Target, glutathione peroxidase: MAVKDLVNNSIDENTVTIFSKSWCPHCKAAKALFEAKYPDVQKKIFELDLMDEGAEIQNYLYEKTGQRTVPNVFVKKEHIGGNDDTQAANKSGKLQTLINA

Starting minibinder: SQDAILRFLERVANDRELLEREFRGYSPSIKRRTLKAFEQGRFLPMAREIILKNPKVKSDFDAFEMVAFYISDRLKREEEANR

Backbone model:
Amino acid sequence: MAVKDLVNNSIDENTVTIFSKSWCPHCKAAKALFEAKYPDVQKKIFELDLMDEGAEIQNYLYEKTGQRTVPNVFVKKEHIGGNDDTQAANKSGKLQTLINA
Amino acid sequence: SQDAILRFLERVANDRELLEREFRGYSPSIKRRTLKAFEQGRFLPMAREIILKNPKVKSDFDAFEMVAFYISDRLKREEEANR
């Protein structure tokens, strides 16, 4: 219950929400993309490996999206996916369209 | 502990059903490459190397995710090198 609210409120309240783990190279790549291309956009980043409730958050994200892994990226409430999905959405112009909408 | 994590990964390396259960919700490309390493007998040796180099990992759940990603990235590089 508390985890569901934390996740959903964060996605609703931030333009970009990234569920991440601090050791993960794919997470670092996704974060670097947003910092380089959208430095002024409101972002919330969770480092799930550093949080007591991290495993519960990942399980809820799996129920919500079908994706169990990090990074798990949301832009303007829309589930983008992992790093490959995020990089592809950047190349196609989808991230810019969502952020400017 | 690191010993508990390594014993868990040894169980995964010897039980295809357990491996498939741990993979639920992973991308097809990560699954494919990690399964390739599993079928080649490379999963456990690579997993041991990864965990020994990353002593900060504390849970089976995080350990499996790390191992799956690193193995998948390694096999991707091998596939690209063999073109």
């Amino acid at each position: 219950m508390a985890v569901k609210d934390l996740v959903n409120n964060s996605i609703d309240e931030n333009t970009v929400t990234i569920f991440s783990k601090s050791w993960c190279p794919h997470c670092k790549a996704a974060k670097a993309l947003f910092e380089a291309k959208y430095p002024d956009v409101q972002k919330k980043i969770f480092e799930l490996d550093l949080m007591d409730e991290g495993a519960e958050i990942q399980n809820y994200l799996y129920e919500k999206t079908g994706q169990r892994t990090v990074p798990n990226v949301f832009v303007k409430k829309e589930h983008i996916g992992g790093n490959d999905d995020t990089q592809a959405a950047n190349k196609s112009g989808k991230l810019q369209t969502l952020i400017n909408a | 502990s690191q010993d508990a994590i390594l014993r868990f990964l040894e169980r995964v390396a010897n039980d295809r059903e357990l491996l498939e259960r741990e993979f639920r919700g992973y991308s097809p490309s990560i699954k494919r490459r990690t399964l390739k390493a599993f079928e080649q007998g490379r999963f456990l040796p690579m997993a041991r190397e990864i965990i020994l180099k990353n002593p900060k990992v504390k849970s089976d759940f995080d350990a499996f995710e790390m191992v799956a990603f690193y193995i998948s990235d390694r096999l991707k590089r091998e596939e690209e090198a063999n073109r």

All structures and outcomes here are computed predictions of the interface, and none has been tested by experiment.

## Candidate 1: D62N

With D62N, the binder underperforms in silico against the starting design, which serves as the initial reference. Binder Asp62, in helix 5, forms a salt bridge with target Lys21. Asparagine has a similar size but no charge, and the variant cannot be placed reliably on the target, suggesting that the charge matters.

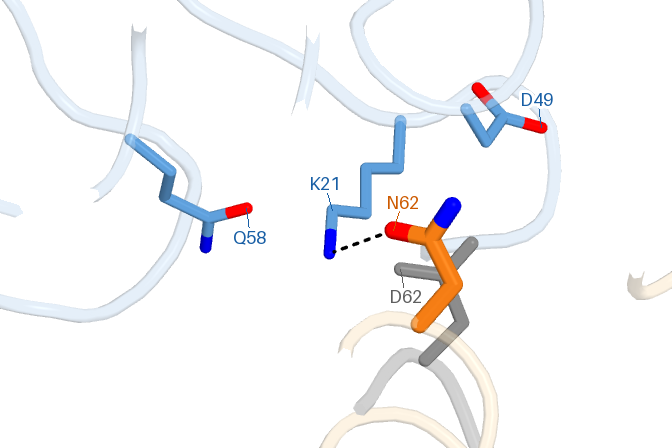
D62N beside target Lys21, Asp49 and Gln58, with the old side chain gray, the new one orange and target residues blue. These views use one predicted model apiece and draw its polar contacts as dashes; only those that persist from model to model count as bonds in the text.

## Candidate 2: E65D

E65D underperforms by a wide margin in silico. Binder Glu65, also in helix 5, forms a salt bridge with target Lys21, rests against Trp23, and hydrogen-bonds to Gln58 and the Val70 backbone. No dependable complex emerges with aspartate, which keeps the charge but is probably too short to reach all these partners.

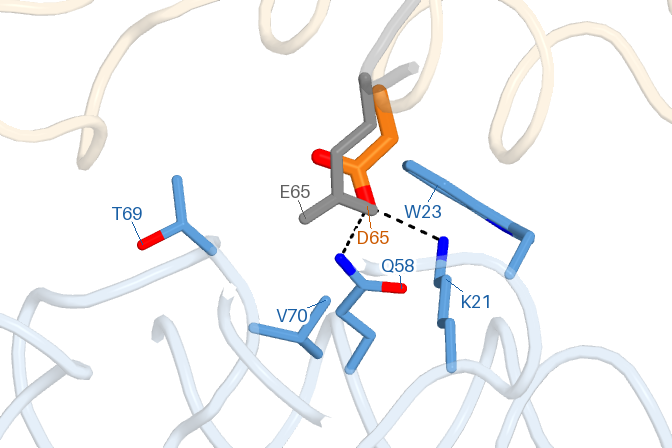
E65D among target Lys21, Trp23, Gln58, Thr69 and Val70.

## Candidate 3: Y26S

The swap Y26S heavily underperforms the reference in silico. Binder Tyr26 extends from a loop to lie against target Arg68 and Thr69. Serine retains a hydroxyl but lacks the ring, and the loss of that packing surface may be why the binder's placement becomes uncertain.

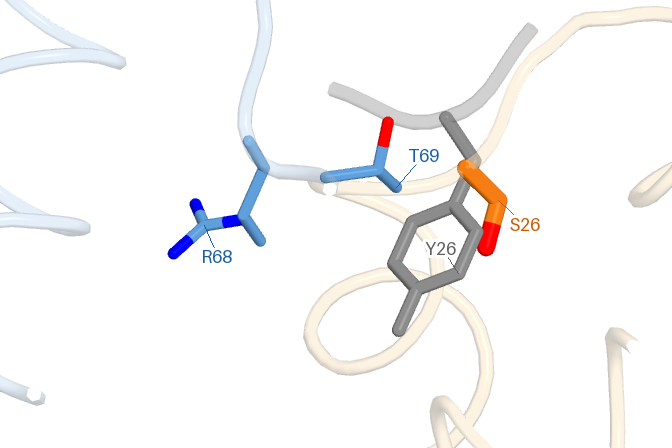
Y26S laid onto the reference pose, beside target Arg68 and Thr69.

## Candidate 4: F69M

F69M greatly outperforms the starting design in silico and becomes the reference. In helix 5, binder Phe69 contacts target Trp23, Cys24, Thr69 and Val70. Methionine keeps Trp23 and Cys24 and exchanges the others for target His26, while binder Phe61 gains contact with target Ala55. A flexible hydrophobic chain plausibly fits this surface better than a rigid ring.

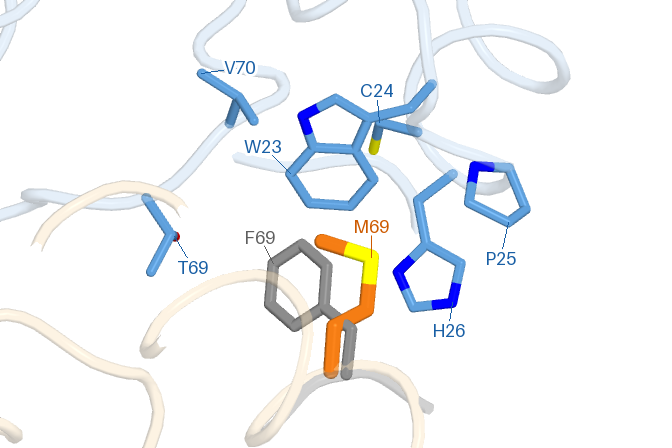
F69M with target Trp23, Cys24, Pro25, His26, Thr69 and Val70.

## Candidate 5: M66F and Y70K

Together, M66F and Y70K underperform severely in silico. In the reference, helix 5 sets binder Met66 against target Trp23, and binder Tyr70 against target Trp23 and Pro25. The variant has no trustworthy bound arrangement. Crowding by the new ring or a charge beside this nonpolar patch could each be responsible.

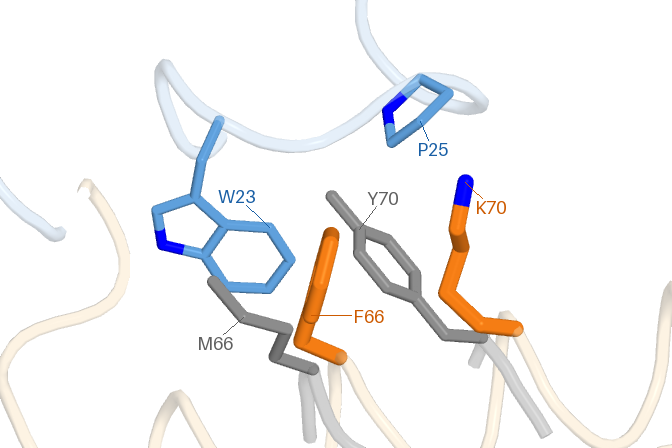
M66F and Y70K beside target Trp23 and Pro25.

## Candidate 6: R33Q and F61Q

The candidate carrying R33Q and F61Q outperforms in silico, so both swaps join F69M in the reference. Binder position 33, in helix 3, has no persistent target contact before or after. In helix 5, Phe61 lies against target Ala55, Gln58 and Arg68, whereas Gln61 hydrogen-bonds to Gln58. Binder Asp62 also gains packing against target Lys21. A polar partner may suit Gln58 better, although neither swap is tested alone.

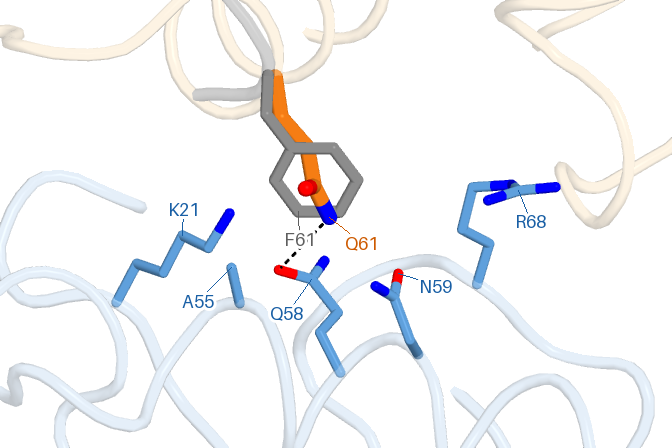
F61Q near target Lys21, Ala55, Gln58, Asn59 and Arg68.

## Candidate 7: E22K and Y70F

E22K with Y70F roughly matches the reference in silico and is not carried forward. Binder Glu22, in helix 2, only grazes target Arg68, and lysine makes no lasting contact here. Binder Phe70 covers target Trp23 and Pro25 as tyrosine does, so the interface changes little.

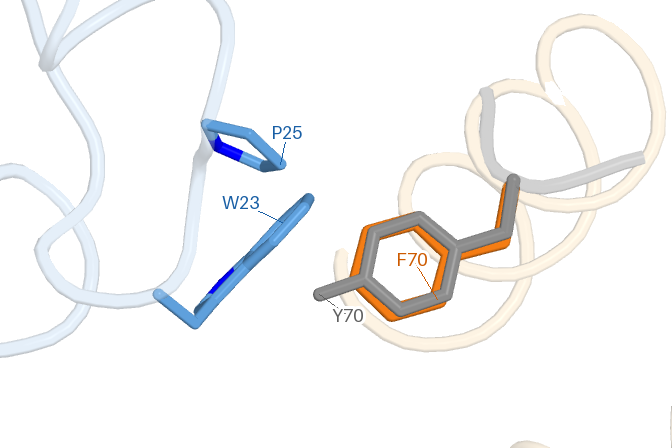
Y70F beside target Trp23 and Pro25.

## Candidate 8: Y70F

On its own, Y70F is about level with the reference in silico. Either ring meets target Trp23 and Pro25, which suggests that the aromatic surface does the work and the hydroxyl is dispensable. The reference keeps Tyr70.

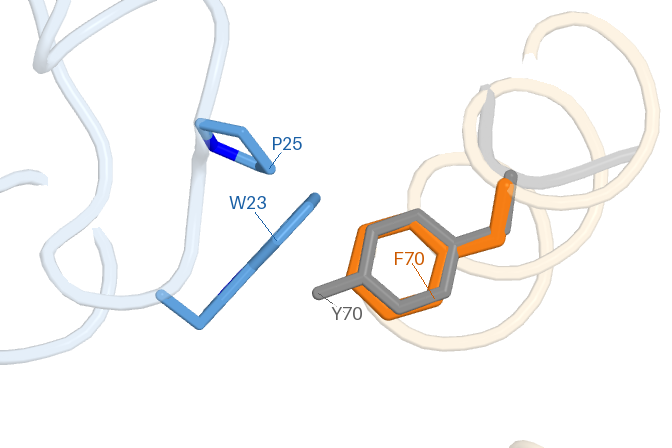
The Y70F swap, with target Trp23 and Pro25 drawn.

## Candidate 9: E22K

Taken alone, E22K underperforms in silico. Both glutamate and lysine merely brush target Arg68. Placing a positive charge near arginine could be unfavorable, but the same swap shows no clear cost alongside Y70F, and the contacts do not explain the difference.

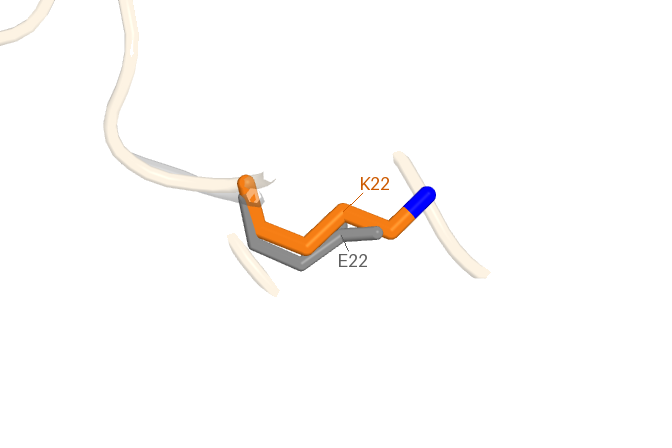
E22K, with no target residue near enough to be drawn.

## Candidate 10: Q61M and K76Y

Pairing Q61M with K76Y gives a binder that underperforms in silico. Met61 loses the hydrogen bond to target Gln58, while binder position 76, in helix 5, has no stable target contact either way. Binder Glu65 gains packing against target Lys21 but releases Thr69 and the Val70 backbone, and new hydrogen bonds appear to target Asp84 and His26. Disruption around Gln58 and Val70 is a plausible cause, though the swaps cannot be separated.

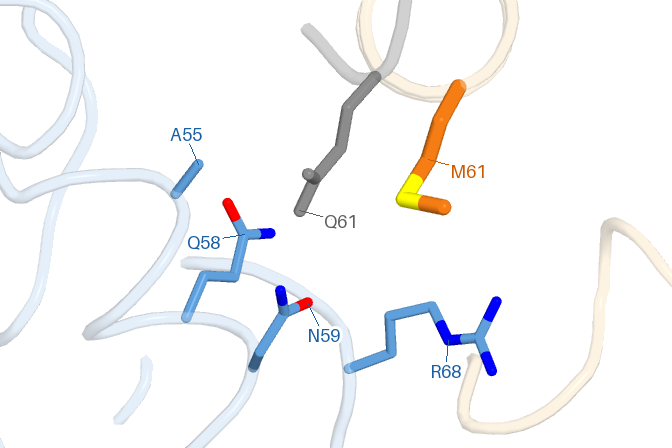
Q61M near target Ala55, Gln58, Asn59 and Arg68.

## Candidate 11: G25Y and Y70F

G25Y plus Y70F underperforms drastically in silico, yielding no convincing complex. In the reference, binder loop residue Gly25 forms a backbone-to-backbone hydrogen bond with target Arg68. Since Y70F alone is neutral, G25Y is the likelier cause. Glycine may permit a close approach or a backbone shape that tyrosine cannot.

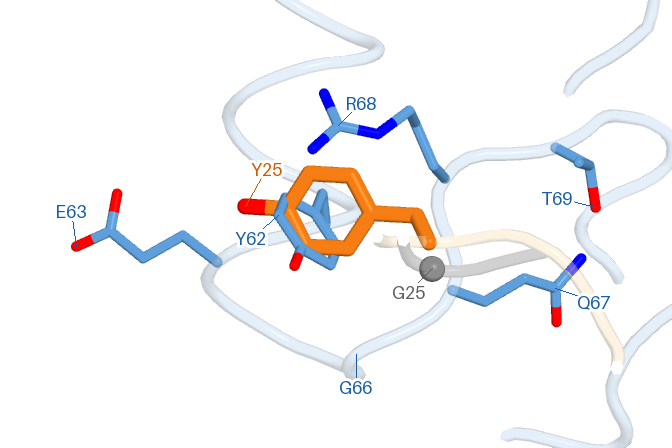
G25Y laid onto the reference pose, near target Tyr62, Gly66, Gln67, Arg68 and Thr69.

## Candidate 12: M66W and M69Y

With M66W and M69Y, the design strongly underperforms in silico. Binder Trp66 still meets target Trp23. Binder Tyr69 keeps target Cys24 and His26 and adds packing and a hydrogen bond at Val70, but leaves Trp23. Binder Tyr70 also loses target Trp23 and Pro25, so the two larger rings may displace their neighbor from this patch.

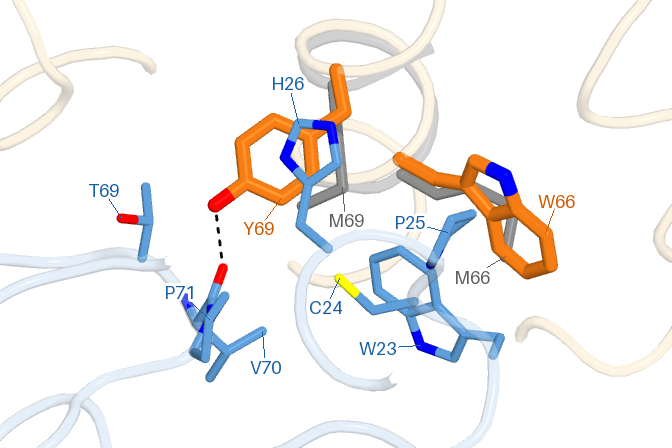
M66W and M69Y among target Trp23, Cys24, Pro25, His26 and Val70.

## Candidate 13: R24K and D73N

The combination of R24K and D73N underperforms in silico. Binder loop position 24 keeps its backbone hydrogen bond to target Arg68. In helix 5, binder Asp73 hydrogen-bonds to target His26, whereas Asn73 leans on Pro25 instead. Other contacts shift, including loss of the bond between binder Gln61 and target Gln58. The histidine may prefer a carboxylate partner, but R24K could also contribute.

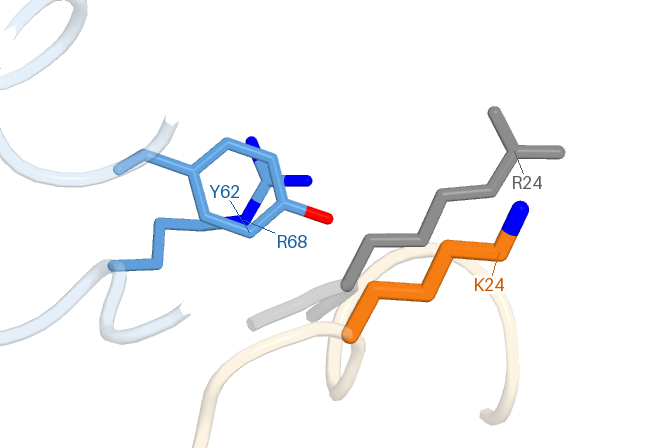
R24K beside target Tyr62 and Arg68.

## Candidate 14: E65F

In silico, E65F underperforms by a large margin. Phenylalanine lies against target Lys21, Trp23, Thr69 and Val70, but cannot reproduce glutamate's salt bridge to Lys21 or its hydrogen bonds to Gln58 and the Val70 backbone. Binder Gln61 loses target Gln58 too. Despite some new contacts elsewhere, packing appears to be a poor substitute for this polar network.

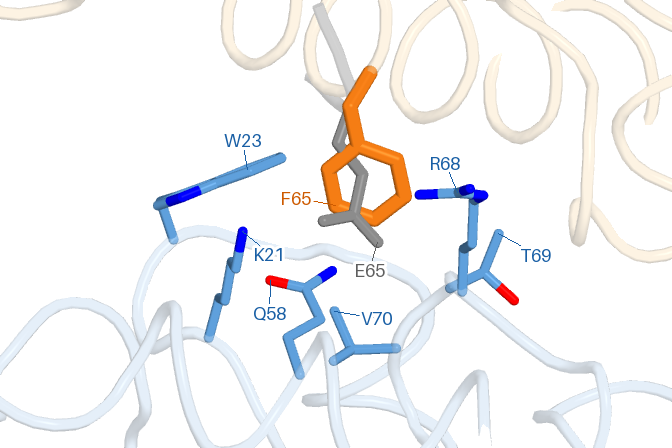
E65F among target Lys21, Trp23, Gln58, Arg68, Thr69 and Val70.

## Candidate 15: E65D and M66Y

E65D combined with M66Y sharply underperforms in silico, and the model finds no reliable way to seat it. The swaps alter both the polar network of binder Glu65 and the packing of binder Met66 against target Trp23. E65D alone behaves similarly, so the shorter acid could account for the result, leaving the effect of tyrosine unresolved.

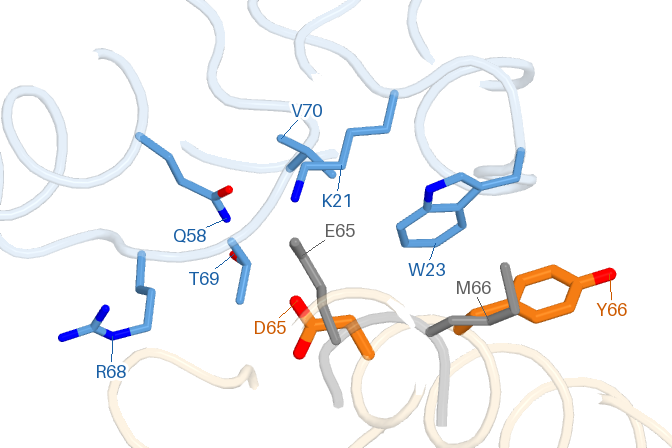
E65D and M66Y near target Lys21, Trp23, Gln58 and Val70.

## Candidate 16: Y26Q

The Y26Q variant greatly underperforms in silico. Where binder Tyr26 rests against target Arg68 and Thr69, glutamine only skims Thr69. Binder Gly25 loses its hydrogen bond to target Arg68, and binder Glu65 lets go of target Thr69 and Val70. Read with Y26S, this suggests that the ring holds the loop in place and supports the adjoining helix contacts.

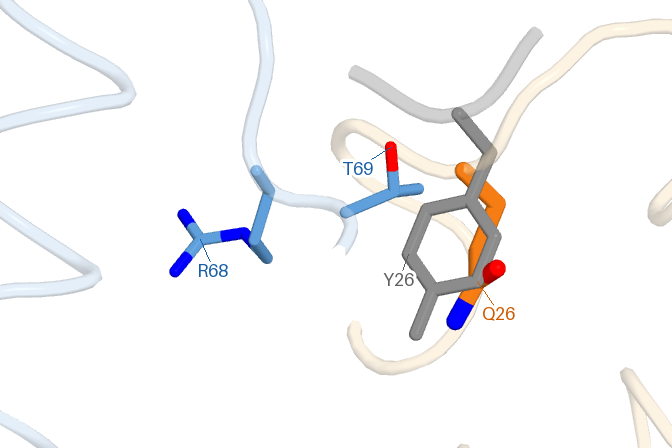
Y26Q beside target Arg68 and Thr69.

## Candidate 17: E22D and D62S

Introducing E22D and D62S makes the binder underperform heavily in silico. Asp22 loses the faint contact with target Arg68, and Ser62 loses both the salt bridge and the packing with target Lys21. Binder Gln61 and Glu65 give up hydrogen bonds to target Gln58 and Val70, respectively, although binder Ser29 and Ile30 gain contacts. Given D62N, the missing charge at position 62 is the likelier cause, but E22D may add to it.

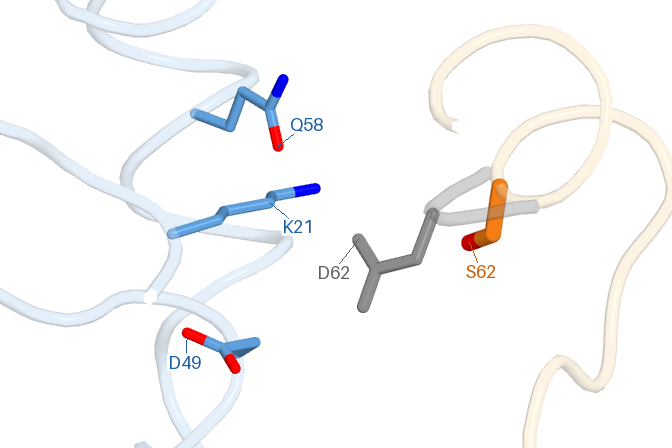
D62S beside target Lys21, Asp49 and Gln58.

## Final design

The best design overall is candidate 6, which carries R33Q, F61Q and F69M. It far outperforms the starting design in silico, and its interface is predicted with confidence.

Final sequence: SQDAILRFLERVANDRELLEREFRGYSPSIKRQTLKAFEQGRFLPMAREIILKNPKVKSDQDAFEMVAMYISDRLKREEEANR

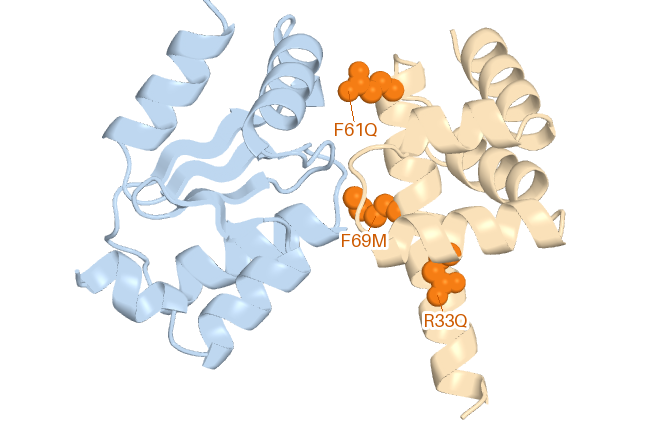
The final complex, with the target pale blue, the binder pale orange and side chains that differ from the start as orange spheres.

## What the predictions favor

The predicted interface rests on binder helix 5 and the loop at positions 24 to 26. On the helix, the predictions favor acidic Asp62 and Glu65 facing target Lys21, with glutamate's length apparently needed to reach target Gln58 and the Val70 backbone. Binder Gln61 and Asp73 supply hydrogen bonds to target Gln58 and His26, though their support comes from paired swaps.

Around target Trp23, Cys24 and Pro25, the favored binder residues are a flexible methionine at 69, the retained Met66, and either tyrosine or phenylalanine at 70. Against target Arg68 and Thr69, the loop does best with glycine at 25 and the tyrosine ring at 26.

The predictions argue against removing the charge at binder position 62, shortening Glu65 or making it hydrophobic, adding bulk at 25, replacing Tyr26 with a smaller polar residue, and placing an aromatic ring at 69. Aromatics at 66 also warrant caution, although none is tested alone.